What Does the Target Protein FAM136A Ask of a Small Binder?

The target is Protein FAM136A from rosids, a large group of flowering plants, and the chain used here may be only one domain of it. The binder is a 91-residue miniprotein. Every structure and every effect on binding described below is computed from models, and none has been tested at the bench.

Target sequence: MYYSLLIVYGYNGLQRAYFKCAYECFDRSRRQEEIGNCVEHCSVPVVNAQQIFEDEMAKFQERLNRSLMVCQDKFEAAKLQKIGSEAVISLESCVEQTIQDNIKTLPHLAGRLKASFSINDEAK
Starting binder sequence: DEGDNMFRIAVALAALAEKRIDDDGDDDGREFKKKILRRALIIVALFWLEIRSDEKDKDDDNDDDDDDDEDAIREIQQIMQLIILLFISLQ

Predicted structure:
């Protein structure tokens, strides 16, 4: 599931470089511990890309959560005015608008992720 | 519960969209998947707010079982995160 999404953002090139590097670790006369250390070093670019991706996702999620909580605050205030079902309709509209606004920022986030993985465009 | 049923439908729609995400569909297919994911995200977000609101209304002294409510809120948040990932993959 998640690996499919990472592949779309050029993660394939990073994975191919990892496997090539790790393959060369086994072509050497090395002890098993040395092979493990060699393979681990090959993984650094992949691990770094995963960290950037997770960090960007966490930032987006946190912003979305705060924006949704604003909608909830407005709903609670509307309930104090005893507007009833109109307060519920306003909550749903607020959430819908909030999601639309935050979705508009996703192309920019996708662009930042692609730029962070730019070396992988050469994998054509 | 009606809210819980809508939530599970939204999760199922997101899973269906994810299963077909690597199809070589045209722009119409991509826009259709975005429309489904947007609706699913709205439904899940409303459910997330409802569960958080119910948690705030509880008497803290009586229900010291902290894992049930926090687990549900976290699970719903993870589902929102999955839907966002699917959205990013369509960009």
């Amino acid at each position: 599931m998640y690996y499919s999404l990472l592949i779309v953002y050029g993660y394939n090139g990073l994975q191919r470089a990892y496997f090539k590097c790790a393959y060369e670790c086994f072509d050497r006369s090395r002890r098993q511990e040395e092979i493990g250390n060699c393979v681990e070093h090959c993984s650094v670019p992949v691990v770094n890309a995963q960290q950037i991706f997770e960090d960007e996702m966490a930032k987006f999620q946190e912003r979305l959560n705060r924006s949704l909580m604003v909608c909830q605050d407005k709903f609670e205030a509307a309930k104090l005015q005893k507007i009833g079902s109109e307060a519920v309709i306003s909550l749903e509209s607020c959430v819908e608008q909030t999601i639309q606004d935050n979705i508009k920022t996703l192309p920019h986030l996708a662009g930042r992720l692609k730029a962070s993985f730019s070396i992988n465009d050469e994998a054509k | 519960d009606e809210g819980d049923n809508m939530f599970r439908i939204a999760v199922a729609l997101a899973a269906l969209a994810e299963k077909r995400i690597d199809d070589d569909g045209d722009d119409d297919g991509r826009e259709f998947k975005k429309k489904i994911l947007r609706r699913a995200l709205i439904i899940v977000a409303l459910f997330w707010l409802e569960i958080r609101s119910d948690e705030k209304d509880k008497d803290d002294d009586n229900d010291d079982d902290d894992d049930d409510d926090e687990d549900a809120i976290r699970e719903i948040q993870q589902i929102m995160q999955l839907i966002i990932l699917l959205f990013i993959s369509l960009q």

The site on the target is mostly helical and largely greasy. Phe53, Met57, Phe60, Leu64, Leu68, Met69, Leu91, Val95, Ile99, Ile103, Leu106 and Leu109 supply much of its surface, with polar Gln61, Asn65, Glu92 and Glu96 among them, and Tyr9 comes in from a loop. The binder meets it with its second helix (Arg38 to Arg52) and its third (Gln77 to Ile88), plus Gln91 in the tail. This starting design is the first baseline; a candidate replaces it only by ranking higher.

What happens when the third helix takes p.Leu82Phe, p.Leu86Lys and p.Ile88Asn together? The candidate ranks far lower, and the baseline stays. Binder Ile88 packs on the target's Tyr9, Met57, Leu106 and Leu109, and its backbone hydrogen-bonds to Tyr9. Asn88 keeps a hydrogen bond to Tyr9 but packs only on Leu106. Phe82 makes no lasting contact, and Lys86 just grazes Leu5. A likely reason is that polar Asn suits this greasy pocket poorly, though the three changes are not separated.

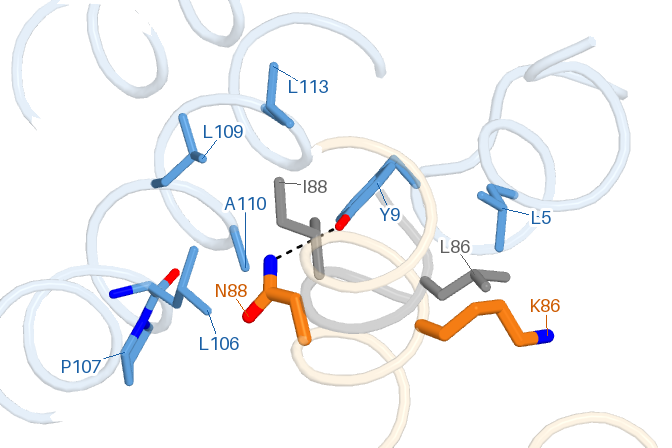
With old side chains in gray, new ones in orange and target residues in blue, p.Ile88Asn and p.Leu86Lys are shown near Tyr9, Leu106 and Leu109. Here and below, any dashes link polar atoms that lie close in one sampled model; only those that persist from model to model count as bonds in the text.

How does the baseline respond to p.Ala45Arg in the second helix with p.Phe87Val and p.Ile88Ala in the third? The calculation strongly disfavors this candidate, which is not carried forward. In the baseline, Ala45 packs on the target's Leu68, Phe87 on Ile103 and Leu106, and Ile88 on the pocket around Tyr9. The model finds no dependable placement for the new binder, so its contacts cannot be read. Perhaps the large, charged Arg is hard to fit where a small Ala meets Leu68.

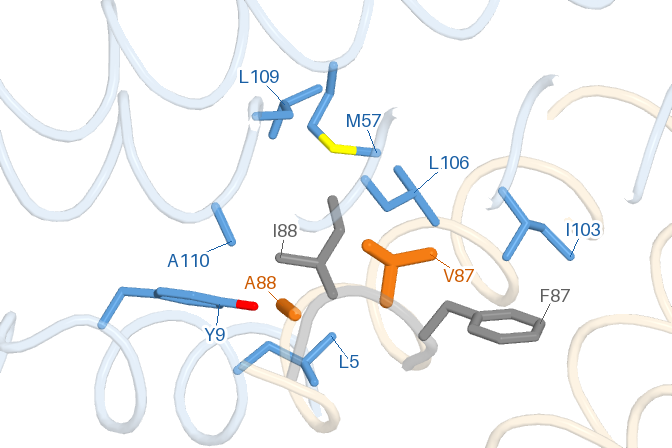
p.Ile88Ala and p.Phe87Val, with the variant laid onto the earlier design's pose, near the target's Tyr9, Met57, Ile103 and Leu106.

Could p.Gln77Asp, p.Leu85Val and p.Phe87Leu, all in the third helix, improve matters? No: this candidate ranks far lower and is dropped. Gln77 loses its packing on the target's Gln61 when it becomes Asp. Leu85 packs on Leu5, Phe53 and Met57, whereas Val85 only brushes Tyr2. Leu87 still packs on Ile103 and adds Phe60 and Asn102, while Met80 gains Gln61, Leu64 and Asn65. Those gains do not rescue the ranking; the shorter Val may simply reach less of the greasy surface.

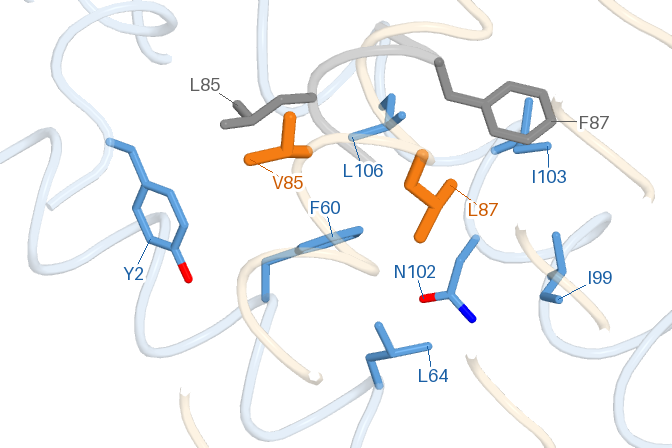
p.Phe87Leu and p.Leu85Val, with the old binder laid onto the new pose, near the target's Phe60, Asn102, Ile103 and Leu106.

What follows from p.Leu41Val in the second helix, joined by p.Leu82Val and p.Leu86Gln in the third? The candidate ranks lower, so the baseline holds. Position 41 packs on the target's Ile99 both before and after. Val82 lightly touches Met1, Gln86 touches nothing lastingly, and Ile84 loses its packing on Met57. These small shifts do not clearly explain the drop.

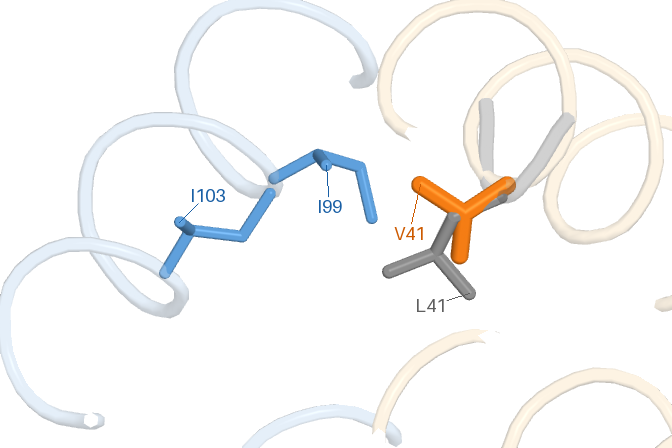
p.Leu41Val beside the target's Ile99 and Ile103.

Where does a candidate land with p.Ile21Ala in a loop, and p.Leu82Val and p.Ile88Tyr in the third helix? It ranks about level with the baseline, which is kept. Tyr88 still packs on the target's Tyr9 and exchanges its other partners for Phe53 and Ala110, without the former backbone hydrogen bond. Val82 now packs on Tyr2, position 21 stays clear of the target, and Arg38 loses Ile103. An aromatic ring can plausibly share this pocket with Tyr9 and Phe53, which would fit the even result.

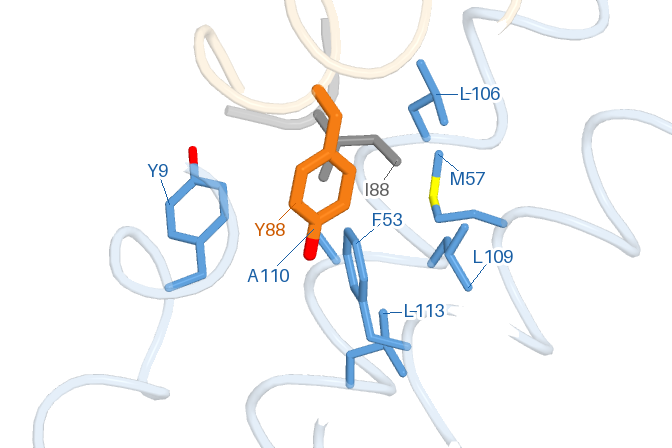
p.Ile88Tyr among the target's Tyr9, Phe53, Met57 and Ala110.

Does the third helix gain from p.Leu85Tyr, p.Leu86Met and p.Ser89Val? The ranking is essentially unchanged, and the baseline remains. Tyr85 keeps the target's Leu5 and Phe53, gives up Met57, and hydrogen-bonds through its side chain to the backbone of Leu5 and Leu6. Met86 makes no lasting contact, and Val89 touches only Leu5, and that lightly. Leu82 picks up Tyr2. The new hydrogen bonds may roughly offset the lost greasy contact.

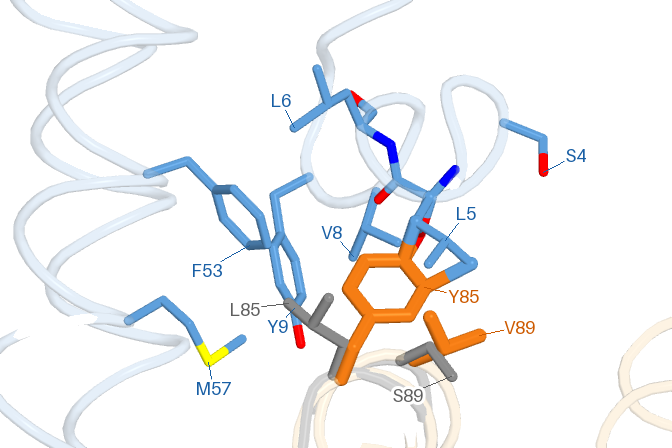
p.Leu85Tyr and p.Ser89Val near the target's Leu5, Leu6, Phe53 and Met57.

What if p.Ile42Gln enters the second helix while p.Phe87Leu, p.Ile88Leu and p.Ser89Lys enter the third? This candidate ranks higher and becomes the new baseline, with all four changes carried forward. Gln42 packs on the target's Glu96 and Ile99, just as Ile42 does. Leu87 holds Ile103 but not Leu106. Leu88 keeps the backbone hydrogen bond to Tyr9 and swaps Met57 for Ala110. Lys89 packs on Leu5 and Val8, which Ser89 only grazes; Gln77 also gains a hydrogen bond to Asn65, and Gln91 packs on Leu106. The longer Lys chain may help by covering more surface, but the gain belongs to the group.

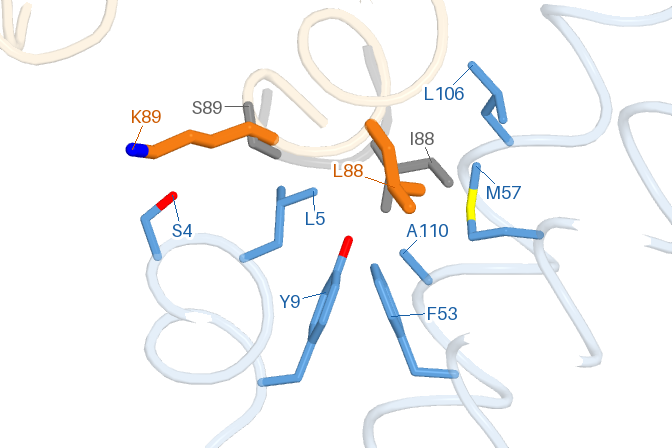
p.Ile88Leu and p.Ser89Lys near the target's Leu5, Tyr9, Leu106 and Ala110.

How does the new baseline take p.Ala17Val in the first helix, p.Leu49Val and p.Ile51Ala in the second, and p.Met80Lys in the third? It ranks far lower, and nothing is carried forward. Leu49 packs on the target's Leu68, and Met80 lightly touches Gln61, Asn65 and Leu68; positions 17 and 51 make no lasting contact. The altered binder has no trustworthy modeled position, so the new contacts are unknown. A charged Lys near Leu68 is one possible cost among four changes.

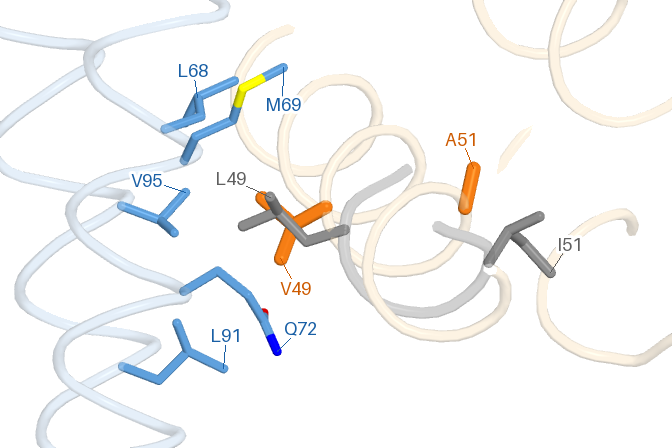
p.Leu49Val and p.Ile51Ala, with the variant laid onto the earlier design's pose, near the target's Leu68, Met69 and Gln72.

Would p.Leu49Gln in the second helix, with p.Leu85Phe, p.Leu87Ala and p.Lys89Arg in the third, do any better? The calculation disfavors it by a wide margin, and the baseline stays. Here Leu49 packs on the target's Leu68, Leu85 on Met1, Tyr2, Leu5, Phe53 and Met57, Leu87 on Ile103, and Lys89 on Leu5 and Val8. Again the model cannot settle where the binder goes. Polar Gln49 and tiny Ala87 may both give up greasy packing, but their effects are not separated.

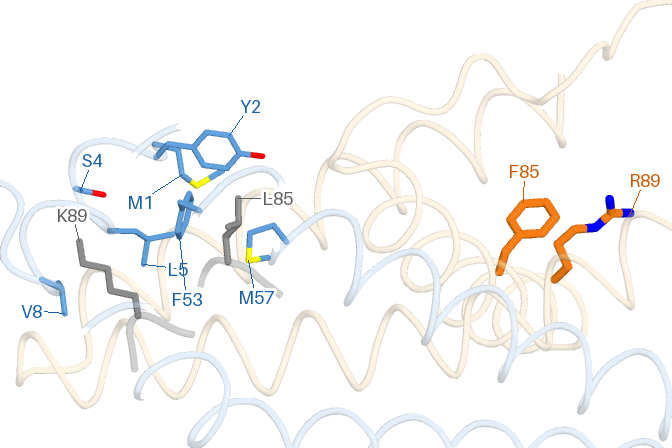
p.Leu85Phe and p.Lys89Arg, with the variant laid onto the earlier design's pose, near the target's Leu5, Val8, Phe53 and Met57.

What do p.Gln42Lys in the second helix, p.Asn62Asp in a loop and p.Leu85Pro in the third helix bring? About the same ranking, so the baseline is retained. Lys42 keeps the target's Glu96 and Ile99 and adds a salt bridge with Glu96, as opposite charges allow. Pro85 packs on only Tyr2 and Met57, fewer partners than Leu85 has. Position 62 stays out of contact, while Gln81 gains packing on Gln61. The salt bridge may be balanced by the loss at position 85.

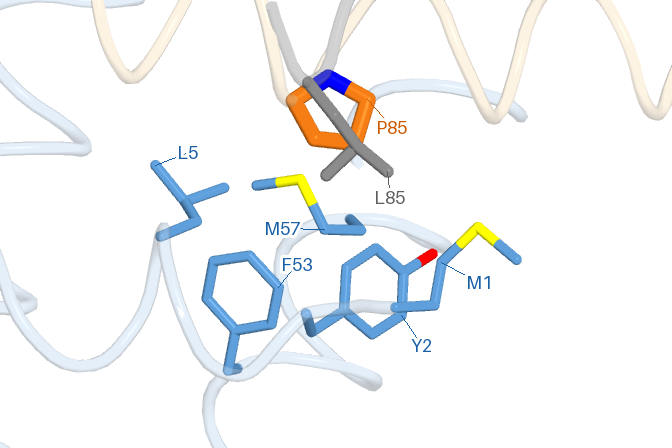
p.Leu85Pro near the target's Tyr2, Leu5, Phe53 and Met57.

And if the third helix receives p.Ile79Leu, p.Gln81Tyr and p.Leu85Phe? The candidate ranks higher and becomes the baseline, carrying all three changes. Gln81 gives up a hydrogen bond to the target's Tyr2, and Tyr81 packs on Met57 instead. Phe85 narrows its packing to Phe53. Leu79 makes no lasting contact, but nearby Gln77 now hydrogen-bonds to Gln61 through both backbone and side chain, and Ile84 packs on Gln61. Lys89 loses Leu5. Aromatic side chains plausibly suit Met57 and Phe53, although Phe85 also appears in a candidate that fares badly, so company matters.

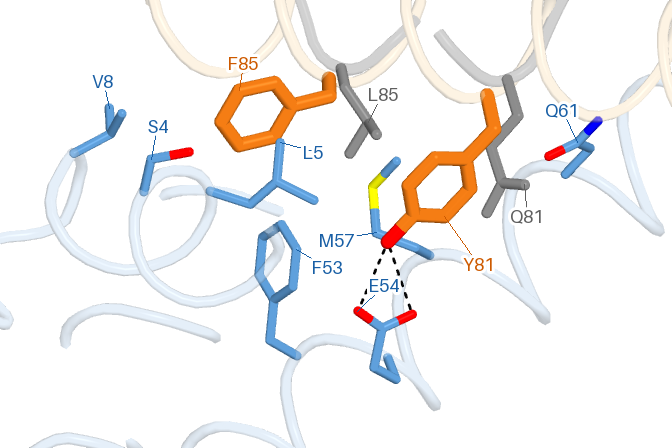
p.Leu85Phe and p.Gln81Tyr near the target's Phe53, Met57 and Gln61.

What becomes of this baseline with p.Leu16Gln in the first helix, p.Arg38Lys in the second and p.Met80Lys in the third? It ranks far lower and is set aside. Arg38 packs on the target's Ile103, Met80 lightly meets Gln61, Leu64, Asn65 and Leu68, and Leu16 has no lasting contact. No reliable pose emerges for the new version. Arg38Lys preserves the positive charge, so charge loss there is no explanation; a charge introduced at position 80 is a more plausible burden.

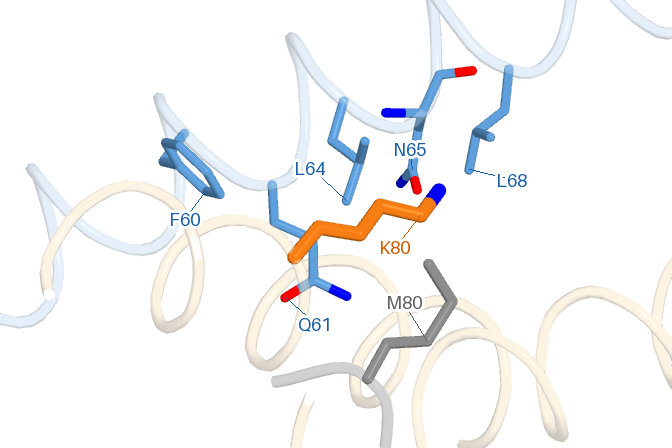
p.Met80Lys, with the variant laid onto the earlier design's pose, near the target's Gln61, Leu64, Asn65 and Leu68.

Is there room for p.Leu46Thr in the second helix alongside p.Phe85Ile and p.Lys89Gln in the third? The candidate ranks lower, leaving the baseline in place. Leu46 packs on the target's Leu91, Glu92 and Val95, while Thr46 only skims Val95. Ile85 lightly touches Ser4, Phe53 and Met57 in place of firm packing on Phe53. Gln89 does pack on Val8, but Ile84 loses Gln61 and Leu88 loses Phe53. Smaller, more polar Thr likely fills the greasy spot less well.

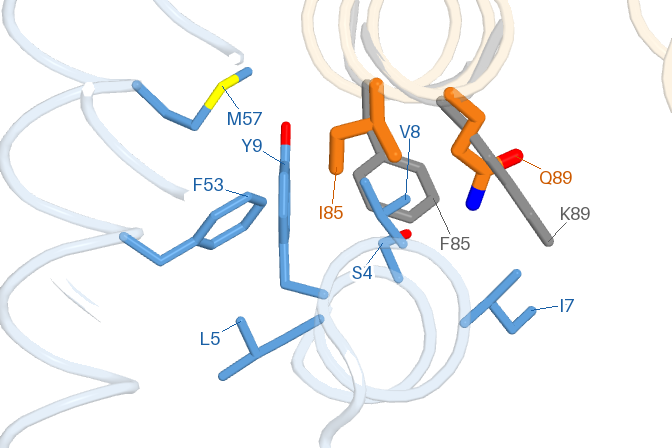
p.Phe85Ile and p.Lys89Gln near the target's Ser4, Val8, Phe53 and Met57.

Can the third helix accept p.Gln77Met, p.Met80Leu, p.Leu87Phe and p.Leu88Met? The combination falls far below the baseline, which stands. Gln77 hydrogen-bonds to the target's Gln61 and Asn65; Met77 merely touches Gln61. Phe87 packs on Ile103 and regains Leu106, and Met88 packs on Tyr9, Leu106, Leu109 and Ala110. Leu80 makes only light contact, and packing by Trp48 on Met69 and Ile84 on Gln61 is lost. Since Met cannot replace the hydrogen bonds of Gln's side chain, position 77 is a reasonable suspect.

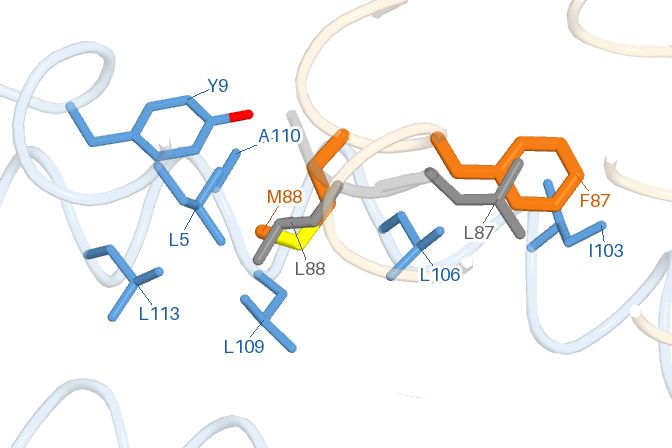
p.Leu88Met and p.Leu87Phe near the target's Tyr9, Ile103, Leu106 and Ala110.

What does adding bulk do, through p.Gln42Phe and p.Ala45Met in the second helix and p.Gln91Tyr in the tail? The candidate ranks far lower, and the baseline continues. Gln42 packs on the target's Glu96 and Ile99, Ala45 on Leu68, and Gln91 on Leu106 and Pro107. The model gives no firm arrangement for the bulkier binder. Crowding is a plausible cause, particularly where small Ala45 meets Leu68.

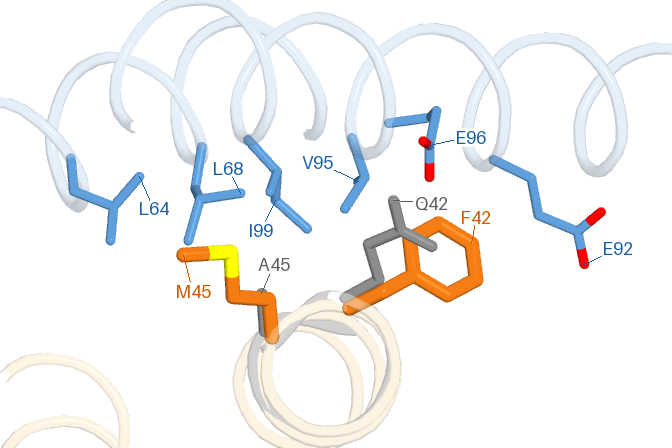
p.Gln42Phe and p.Ala45Met near the target's Leu68, Glu92, Glu96 and Ile99.

How about p.Leu49Tyr and p.Arg52Phe in the second helix, p.Gln77His in the third and p.Gln91Met in the tail? It is heavily disfavored by the calculation, and no change is kept. Leu49 packs on the target's Leu68 and Gln72, Arg52 on Met69, and Gln91 on Leu106 and Pro107, while Gln77 hydrogen-bonds to Gln61 and Asn65. Where the variant sits is left unresolved. Tyr49 may be too large for its place, but four changes at once prevent a firm assignment.

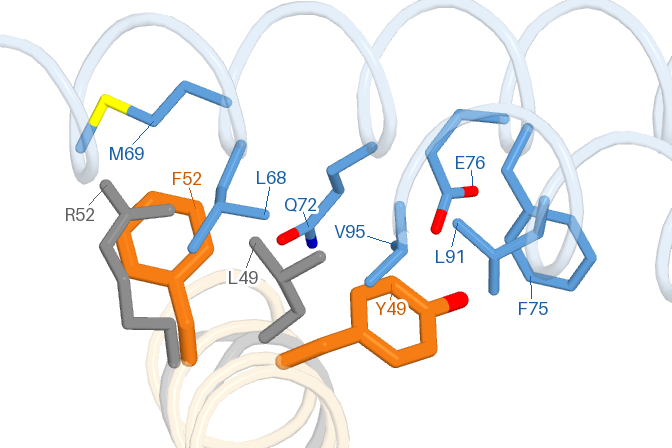
p.Leu49Tyr and p.Arg52Phe near the target's Leu68, Met69, Gln72 and Glu76.

Finally, what comes of p.Ala45Met, p.Leu46Tyr and p.Trp48Ser in the second helix with p.Leu88Phe in the third? This candidate also ranks far lower, and the baseline survives. Ala45 packs on the target's Leu68, Leu46 on Leu91, Glu92 and Val95, Trp48 on Asn65, Leu68 and Met69, and Leu88 on Phe53, Leu106, Leu109 and Ala110. The model offers no convincing pose for the replacement. Small, polar Ser probably cannot supply the broad contact of Trp.

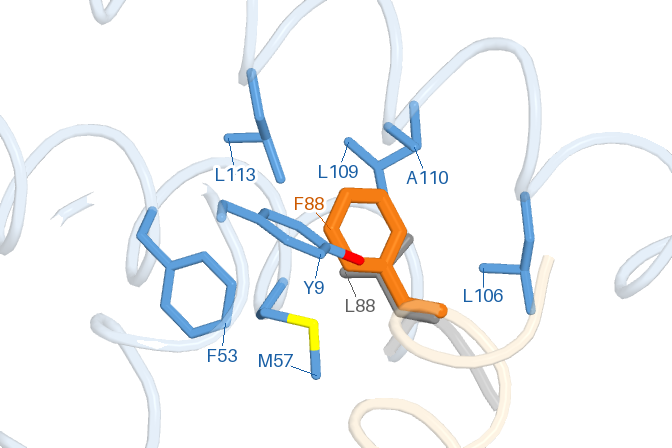
p.Leu88Phe, with the variant laid onto the earlier design's pose, near the target's Tyr9, Phe53, Leu106 and Leu109.

The best design overall is therefore the baseline that first carries p.Ile79Leu, p.Gln81Tyr and p.Leu85Phe, on top of p.Ile42Gln, p.Phe87Leu, p.Ile88Leu and p.Ser89Lys. It is predicted to bind better than the start.

Final binder sequence: DEGDNMFRIAVALAALAEKRIDDDGDDDGREFKKKILRRALQIVALFWLEIRSDEKDKDDDNDDDDDDDEDAIREIQQLMYLIIFLLLKLQ

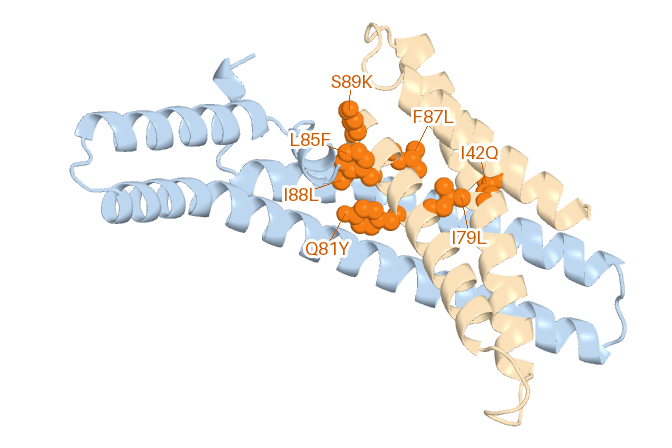
The whole final complex, with the target in pale blue, the binder in pale orange and the side chains that differ from the start as orange spheres.

What does this target want from a binder? In the second helix, the predictions favor greasy side chains at Leu46, Trp48 and Leu49, facing the target's Leu68, Met69, Leu91 and Val95, and a small Ala45 against Leu68. Every replacement tried at these four positions sits in a lower-ranking candidate, though always with other changes. Position 42, beside Glu96 and Ile99, accepts Gln and, at no apparent gain, Lys; the candidate with Phe fares badly.

In the third helix, Gln77 is worth keeping for its hydrogen bonds to Gln61 and Asn65: Asp, Met and His all appear in candidates that rank far lower. Tyr81 suits Met57, and Leu88 suits the greasy pocket by Leu106 and Leu109, where Tyr holds level but Asn, Ala, Met and Phe come with large drops. Positions 85 and 87 depend on their surroundings, since Phe85 and Leu87 each occur in both favored and disfavored candidates. Lys89 belongs to the favored set, yet its contacts are modest.

The predictions advise against a charge at positions 45 and 80, bulk at 45, and polar or very small side chains in the greasy pockets. These remain leanings, because no change was ever tried alone.